Client: I have a 93-residue minibinder designed against a helix-turn-helix transcriptional regulator from Mycobacteriales.

The target, possibly one domain of the protein, is: MSPADEPKHALNATLATFGARLRARRIELGLSQEAAAVRCGVHSSYFARAERGQRSSRIETVMRLADGLDTTPGDLLNGLPFDT

The starting design is: MLTVEQRMQRLIERVERERAAASRTTRRGRRDRREYAEAIERLKRIQGLINASPRARRLIRVALTVLEDDLDRGDPAIVVLNMVRDFEARLRR

Computed backbone of the complex, before any changes:
Amino acid sequence: MSPADEPKHALNATLATFGARLRARRIELGLSQEAAAVRCGVHSSYFARAERGQRSSRIETVMRLADGLDTTPGDLLNGLPFDT
Amino acid sequence: MLTVEQRMQRLIERVERERAAASRTTRRGRRDRREYAEAIERLKRIQGLINASPRARRLIRVALTVLEDDLDRGDPAIVVLNMVRDFEARLRR
């Protein structure tokens, strides 16, 4: 797979804001994407895509992300925009 | 080596340019213009908080990095607005 095959934009507004929250928290902690991924128990490519809003995370994955970023699932999920 | 203040001002000006570039005559363009206008209004309120506390300054520095990256990707106006809304809400906590 080449870089030209990757999505450029977030899949939707919900995931874009979720990803922005992940990125903001990672930066607050002073972590690289790779270090954050290790802490969360996910692959670094998954973490990077999640930050860009390009992955719809399952509930268990949201729990792992919150734990690894020393935050709560509520901080990641509460008030996310949703528009069908 | 731009300061938080300089980065914020540049971000606001960048979003103002996006608003000016959006179509005045299509439904999508008029919606984009309204969304960017609200984002600018909120960014100016956030700008006024840069010196309110060390916490506010740290959160704003982080928000700038996230928003700059988002604009570099060319995400739609609604995505930018939602991120600005989210950061403003966090600053109020």

How does it sit?

Consultant: All the structures and binding effects here are computed, and none is measured. The binder presents its third and fourth helices. From helix 3, Val62, Thr65 and Val66 cover a patch formed by target Ala20, Arg23, Ala24 and Ile27. From helix 4, Val79, Met83 and Phe87 lie along target Ala16, Ala20 and Ala24. Binder Asp69, Asp86 and Arg93 form salt bridges with target Arg23, Arg21 and Asp75, respectively. The binder has an Asp75 too, hydrogen-bonded to target His9.

Client: Is the variant with Arg73Ala and Asp86Gln predicted to strengthen or weaken binding?

Consultant: It is predicted to weaken it greatly. Binder Arg73, in helix 3, rests against target Arg52, while Asp86 meets target Thr17 and pairs with Arg21. Both charges go, and the variant has no reliable placement. Either substitution could be responsible, so we keep the starting design.

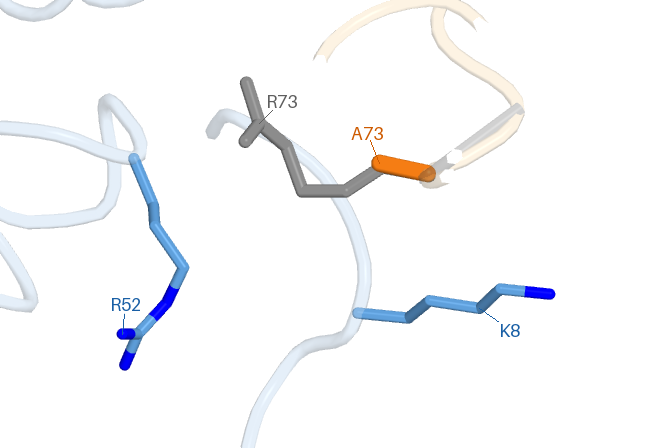
Arg73Ala laid onto the earlier pose near target Lys8 and Arg52, with the old side chain gray, the new one orange and target residues blue. Throughout, dashed lines are the polar contacts of just the one model drawn; the text follows the consensus of the predictions, so the two can differ.

Client: Is predicted binding preserved with Val62Phe and Asn82Lys?

Consultant: No, it's sharply reduced, and the pose becomes uncertain. Binder Val62 fits against target Ala24 and Ile27, and Asn82, in helix 4, against Pro81. A ring might crowd the first site, or a lysine might sit poorly on this arginine-rich face.

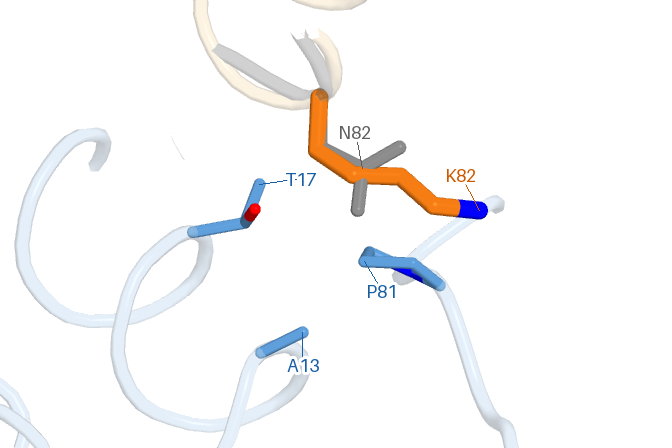
Asn82Lys laid onto the earlier pose, with target Ala13, Thr17 and Pro81.

Client: How would binding shift with Val66Ile and Asp75Lys?

Consultant: It is expected to weaken. The binder sits differently, with neither new residue holding the target. Position 66 loses target Ala20, Arg23 and Ala24, and loop position 75 loses its hydrogen bond to His9. Extra bulk or the reversed charge could explain the move.

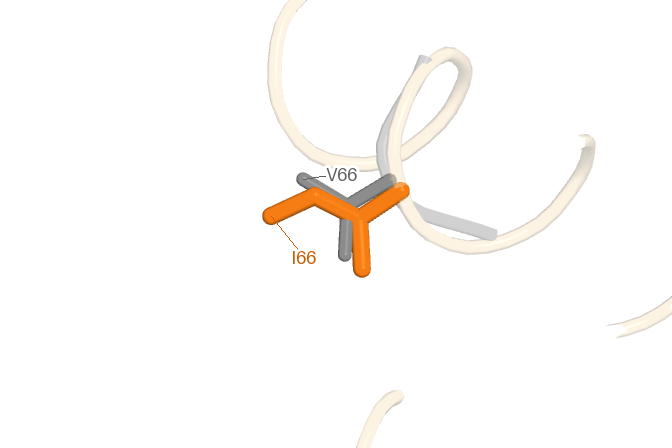
Val66Ile with the old binder laid onto the new pose and no target residue close enough to draw.

Client: Do Arg73His and Asp75Thr strengthen or weaken it?

Consultant: They are predicted to weaken it. Binder His73 gives up target Arg52 and only grazes Lys8 and His9, while Thr75 brushes His9 without the hydrogen bond. Binder Asp70 gains a salt bridge to target Arg23, apparently too little to compensate.

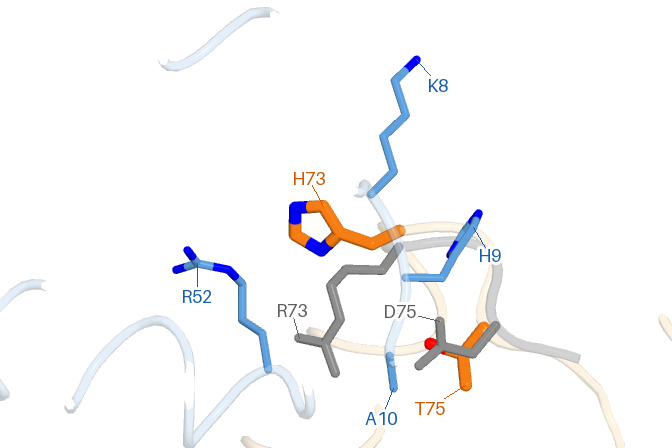
Arg73His and Asp75Thr with target Lys8, His9, Ala10 and Arg52.

Client: Is binding preserved with Arg19Phe and Thr65Ile?

Consultant: Preserved and improved, by prediction. Binder position 65 still meets target Ile27, and trading a hydroxyl for hydrocarbon plausibly suits that nonpolar neighbor. Position 19, in helix 1, makes no lasting target contact either way, but may still contribute. Both substitutions enter the working design.

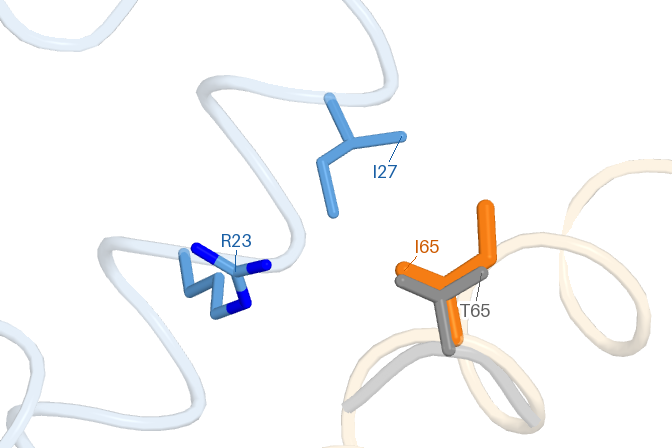
Thr65Ile with target Arg23 and Ile27.

Client: How would binding shift with Asp69Ser and Met83Gln?

Consultant: The prediction is that it would weaken. Binder Ser69 just reaches target Arg23 and cannot form a salt bridge. Gln83 keeps target Ala20 but loses Ala16, and its amide is probably a poorer match for alanines than methionine is. Either loss could matter.

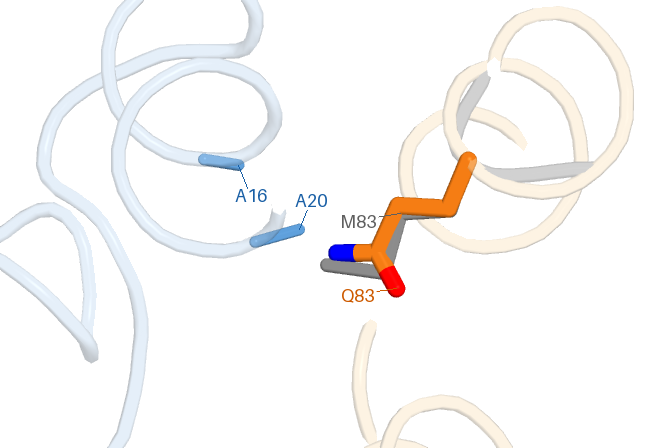
Met83Gln with target Ala16 and Ala20.

Client: Do Leu59Phe and Arg93Lys strengthen or weaken it?

Consultant: Neither; predicted binding stays about the same. Binder position 59, in helix 3, skims target Glu28 with either side chain. At the binder's end, Lys93 loses the salt bridge to target Asp75, suggesting that this link is dispensable here. The working design stays as it is.

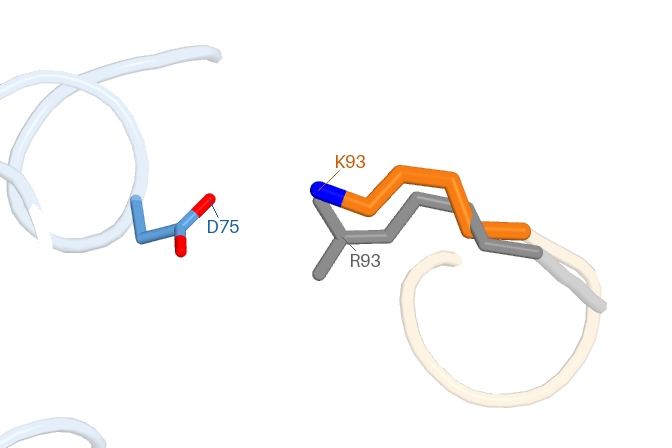
Arg93Lys with target Asp75.

Client: Is binding preserved with Asp69Tyr and Asp75Thr?

Consultant: No, predicted binding falls steeply, with no dependable pose. The binder gives up the carboxylates that hold target Arg23 and His9. Both substitutions remove a polar link, and their effects can't be separated.

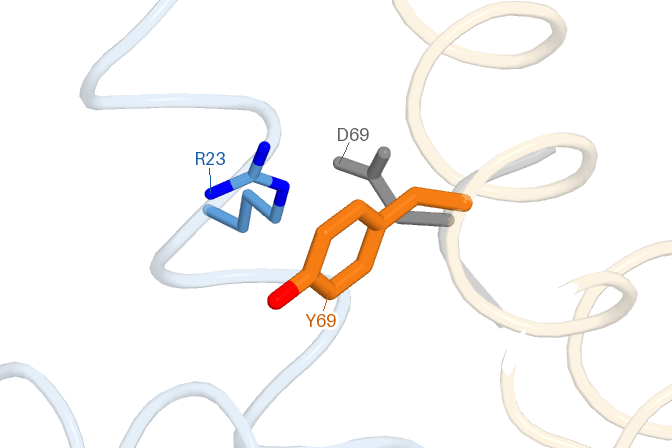
Asp69Tyr laid onto the earlier pose, with target Arg23.

Client: How would binding shift with Ile78Val alone?

Consultant: It is expected to weaken drastically, and the binder finds no convincing placement. Ile78, in helix 4, has no persistent target contact, so the contacts don't explain this. Its extra carbon may help support the binder's own structure.

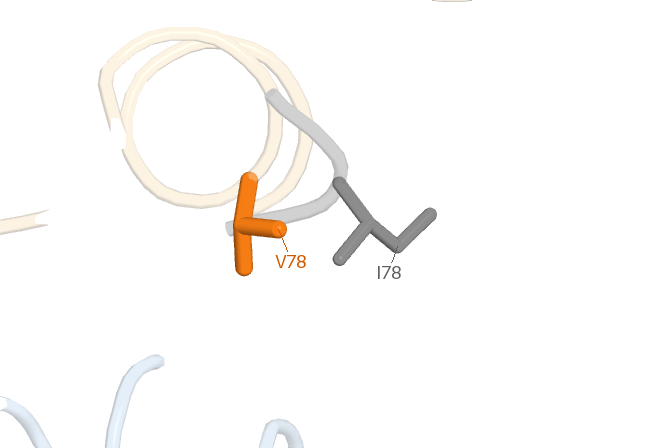
Ile78Val laid onto the earlier pose, with no target residue close enough to draw.

Client: Does Ala52Ser strengthen or weaken it?

Consultant: It is predicted to weaken it severely, again leaving the pose unresolved. Binder Ala52 lies in a loop and doesn't engage the target. An added hydroxyl might disturb that loop, but the contacts offer no explanation.

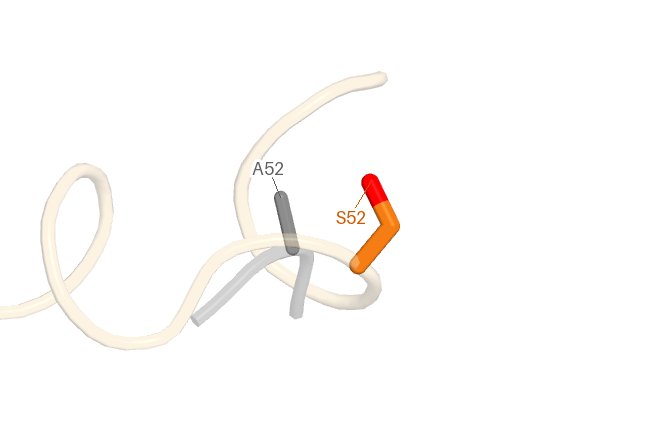
Ala52Ser laid onto the earlier pose, with no target residue close enough to draw.

Client: Is binding preserved with Glu18Gln and Asp32Asn?

Consultant: It's preserved and improved in the prediction. These residues, in binder helices 1 and 2, have no consistent target contact before or after. Two acids become neutral amides, so any benefit is presumably indirect, through overall charge or the fold. Both join the working design.

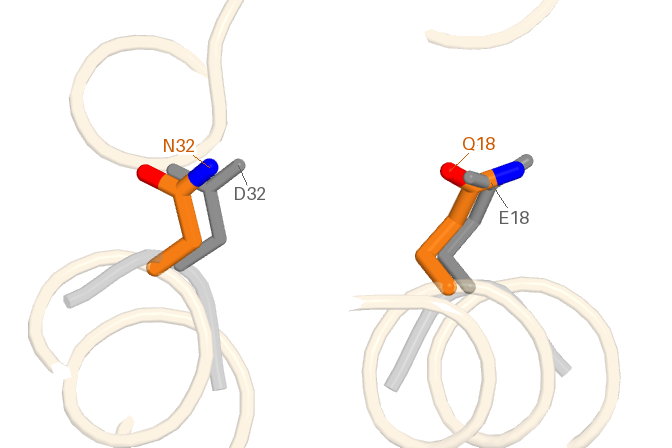
Glu18Gln and Asp32Asn, with no target residue close enough to draw.

Client: How would binding shift with Asn51Asp?

Consultant: It is not expected to shift. This binder loop position holds no target residue as either amide or acid, which may be why the charge is tolerated. We keep Asn51.

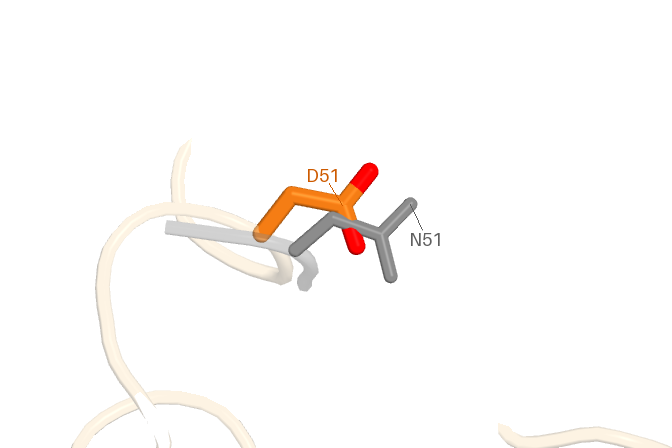
Asn51Asp, with no target residue close enough to draw.

Client: Does Asp86Trp strengthen or weaken it?

Consultant: It is predicted to strengthen it. In helix 4, binder Asp86 meets target Thr17 and forms a salt bridge with Arg21. Trp86 instead lies against target Arg21, Ala24 and Asp75, and hydrogen-bonds to that aspartate, including its backbone. A broad ring that also donates a hydrogen bond seems to suit this site better than a small acid.

The pose shifts too. Binder Ile78 now reaches target Pro81 and Val79 reaches Ala13, although Arg73 comes near the like-charged target Arg23. Binder Asp75 lets go of target His9, and Met83 leaves Ala16. Trp86 goes into the working design.

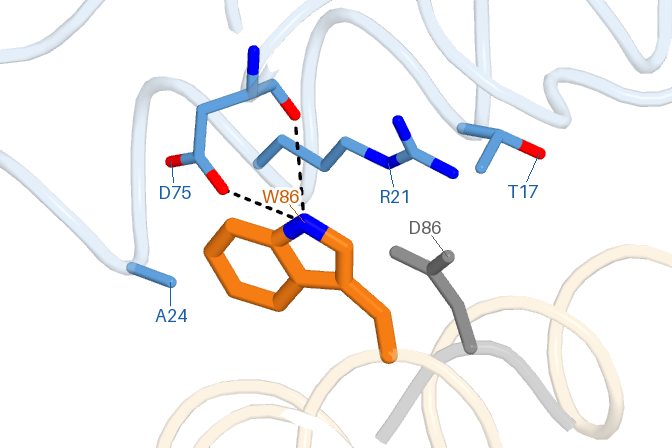
Asp86Trp with target Thr17, Arg21, Ala24 and Asp75.

Client: Is binding preserved with Ile65Thr and Trp86Pro?

Consultant: No, the prediction is far weaker, with no trustworthy pose. Threonine returns beside target Ile27, and the ring spanning target Arg21, Ala24 and Asp75 disappears. Proline also tends to break helices, making it the likelier cause, though it isn't tested alone.

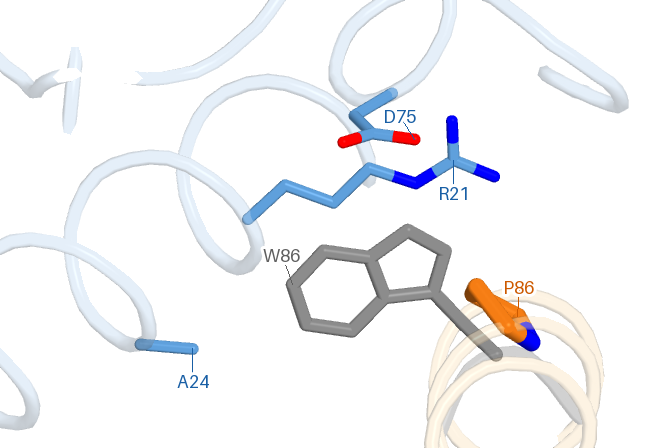
Trp86Pro with target Arg21, Ala24 and Asp75.

Client: How would binding shift with Val62Ile and Arg90Glu?

Consultant: It is expected to weaken greatly. In the working design, binder Arg90, in helix 4, forms salt bridges with target Glu28 and Asp75 despite the nearby Arg25. Glu90 loses both and puts a negative charge beside target Asp75, and binder Arg93 loses its bridge as well. Repulsion is a plausible cause, but Ile62 also drops target Ile27, keeping Ala24 and Glu28.

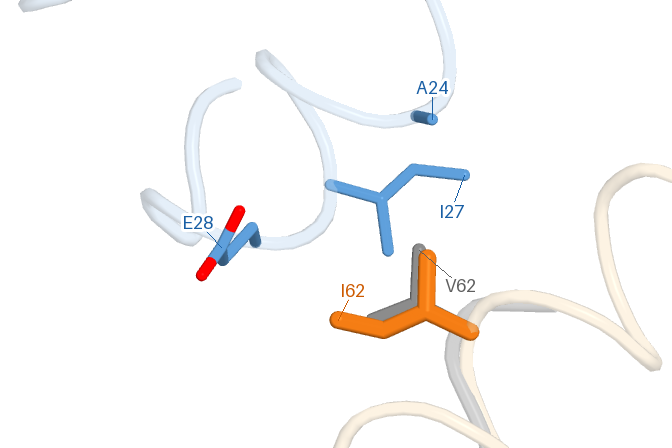
Val62Ile with target Ala24, Ile27 and Glu28.

Client: Does Ile78Tyr strengthen or weaken it?

Consultant: It is predicted to weaken it greatly. Binder Tyr78 keeps target Pro81, adds Met1, Asp5 and Ala13, and hydrogen-bonds to the Asp5 backbone. Binder Arg28 and Arg31 also pair with Asp5, while Val79 loses target Ala16. Contacts with the target's possibly flexible N-terminus may be worth little. Since valine also fares badly, this position seems to need isoleucine's particular size and shape.

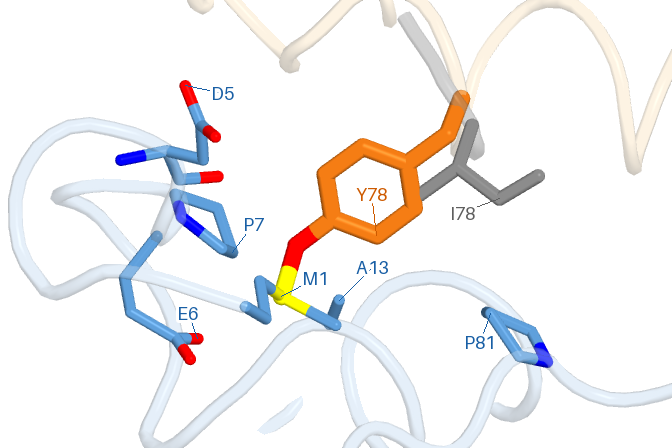
Ile78Tyr with target Met1, Asp5, Glu6, Pro7, Ala13 and Pro81.

Client: Is binding preserved with Asp69Tyr and Met83Val?

Consultant: No, modelled binding is much reduced and the placement is unreliable. Tyrosine removes the binder's salt bridge to target Arg23. Valine, short and branched, probably cannot span target Thr17, Ala20 and Arg21 as Met83 now does. The loss could come from either.

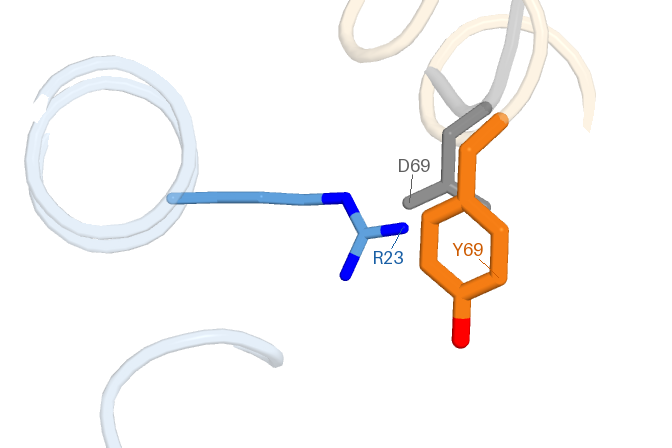
Asp69Tyr laid onto the earlier pose, with target Arg23.

Client: How would binding shift with Val66Met and Val79Tyr?

Consultant: It is expected to weaken a great deal. Binder Met66 still meets target Ala20, Arg23 and Ala24, and Tyr79 still meets Ala13 and Ala16. Elsewhere, though, binder Ile78 leaves target Pro81 and Asn82 loses a hydrogen bond to Arg21. Larger side chains over these alanines may prop the helices away from their other partners.

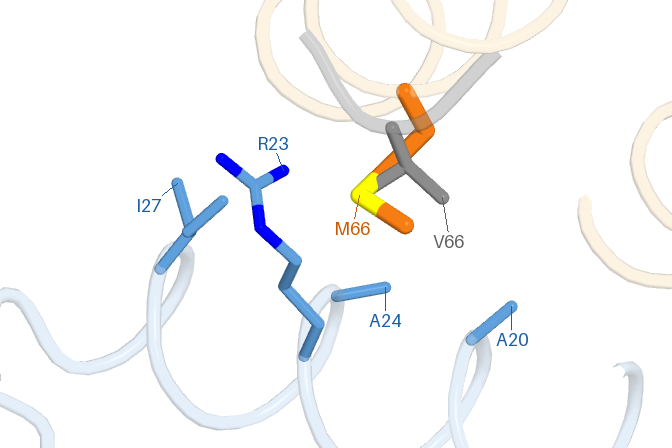
Val66Met with target Ala20, Arg23, Ala24 and Ile27.

Client: Do Glu35Tyr and Asp69Gly strengthen or weaken it?

Consultant: They are predicted to weaken it. Binder position 35, in helix 2, has no regular target contact either way. Gly69 loses the salt bridge to target Arg23 and may loosen helix 3, so it is the more obvious suspect, though it isn't isolated.

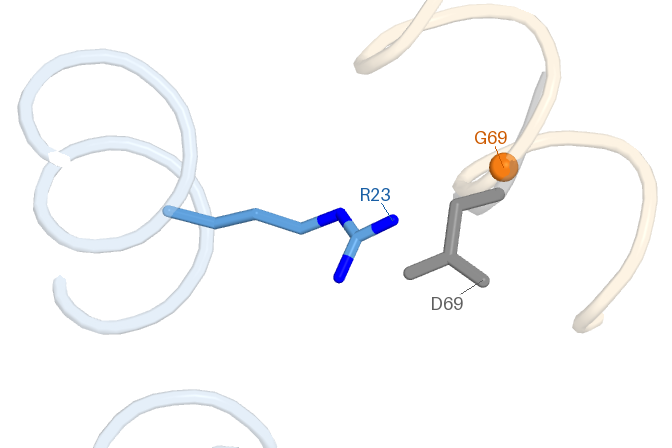
Asp69Gly with target Arg23.

Client: Which design comes out best overall?

Consultant: The working design carrying Glu18Gln, Arg19Phe, Asp32Asn, Thr65Ile and Asp86Trp. Its predicted binding is far better than the starting design's, and its interface is modelled with confidence.

Its sequence is: MLTVEQRMQRLIERVERQFAAASRTTRRGRRNRREYAEAIERLKRIQGLINASPRARRLIRVALIVLEDDLDRGDPAIVVLNMVRWFEARLRR

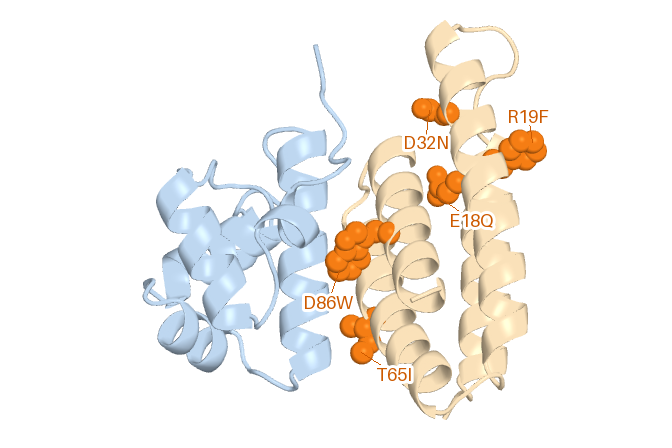
The whole final complex, with the target pale blue, the binder pale orange and side chains that differ from the start as orange spheres.

Client: So what does this target want from a binder?

Consultant: The predictions favor closely fitted nonpolar side chains over its alanine-rich helix: binder Val62, Ile65 and Val66 around target Ala20, Ala24 and Ile27, with Val79, Met83 and Phe87 following the helix from Ala13 to Ala24. Two preferences rest on single substitutions: tryptophan at binder position 86, against target Arg21, Ala24 and Asp75, and isoleucine at 78, beside target Pro81.

Around that core they favor matched polar groups: binder Asp69 for target Arg23, Asn82 for Arg21 and the Gly79 backbone, and Arg90 for Glu28 and Asp75. That evidence is less direct, because those positions only change alongside others.

The predictions argue against enlarging the valines at binder positions 62, 66 and 79, removing the acid at 69, putting an acid at 90 or placing proline in helix 4. They also call for care away from the interface, where even replacing binder Ala52 with serine carries a large predicted cost.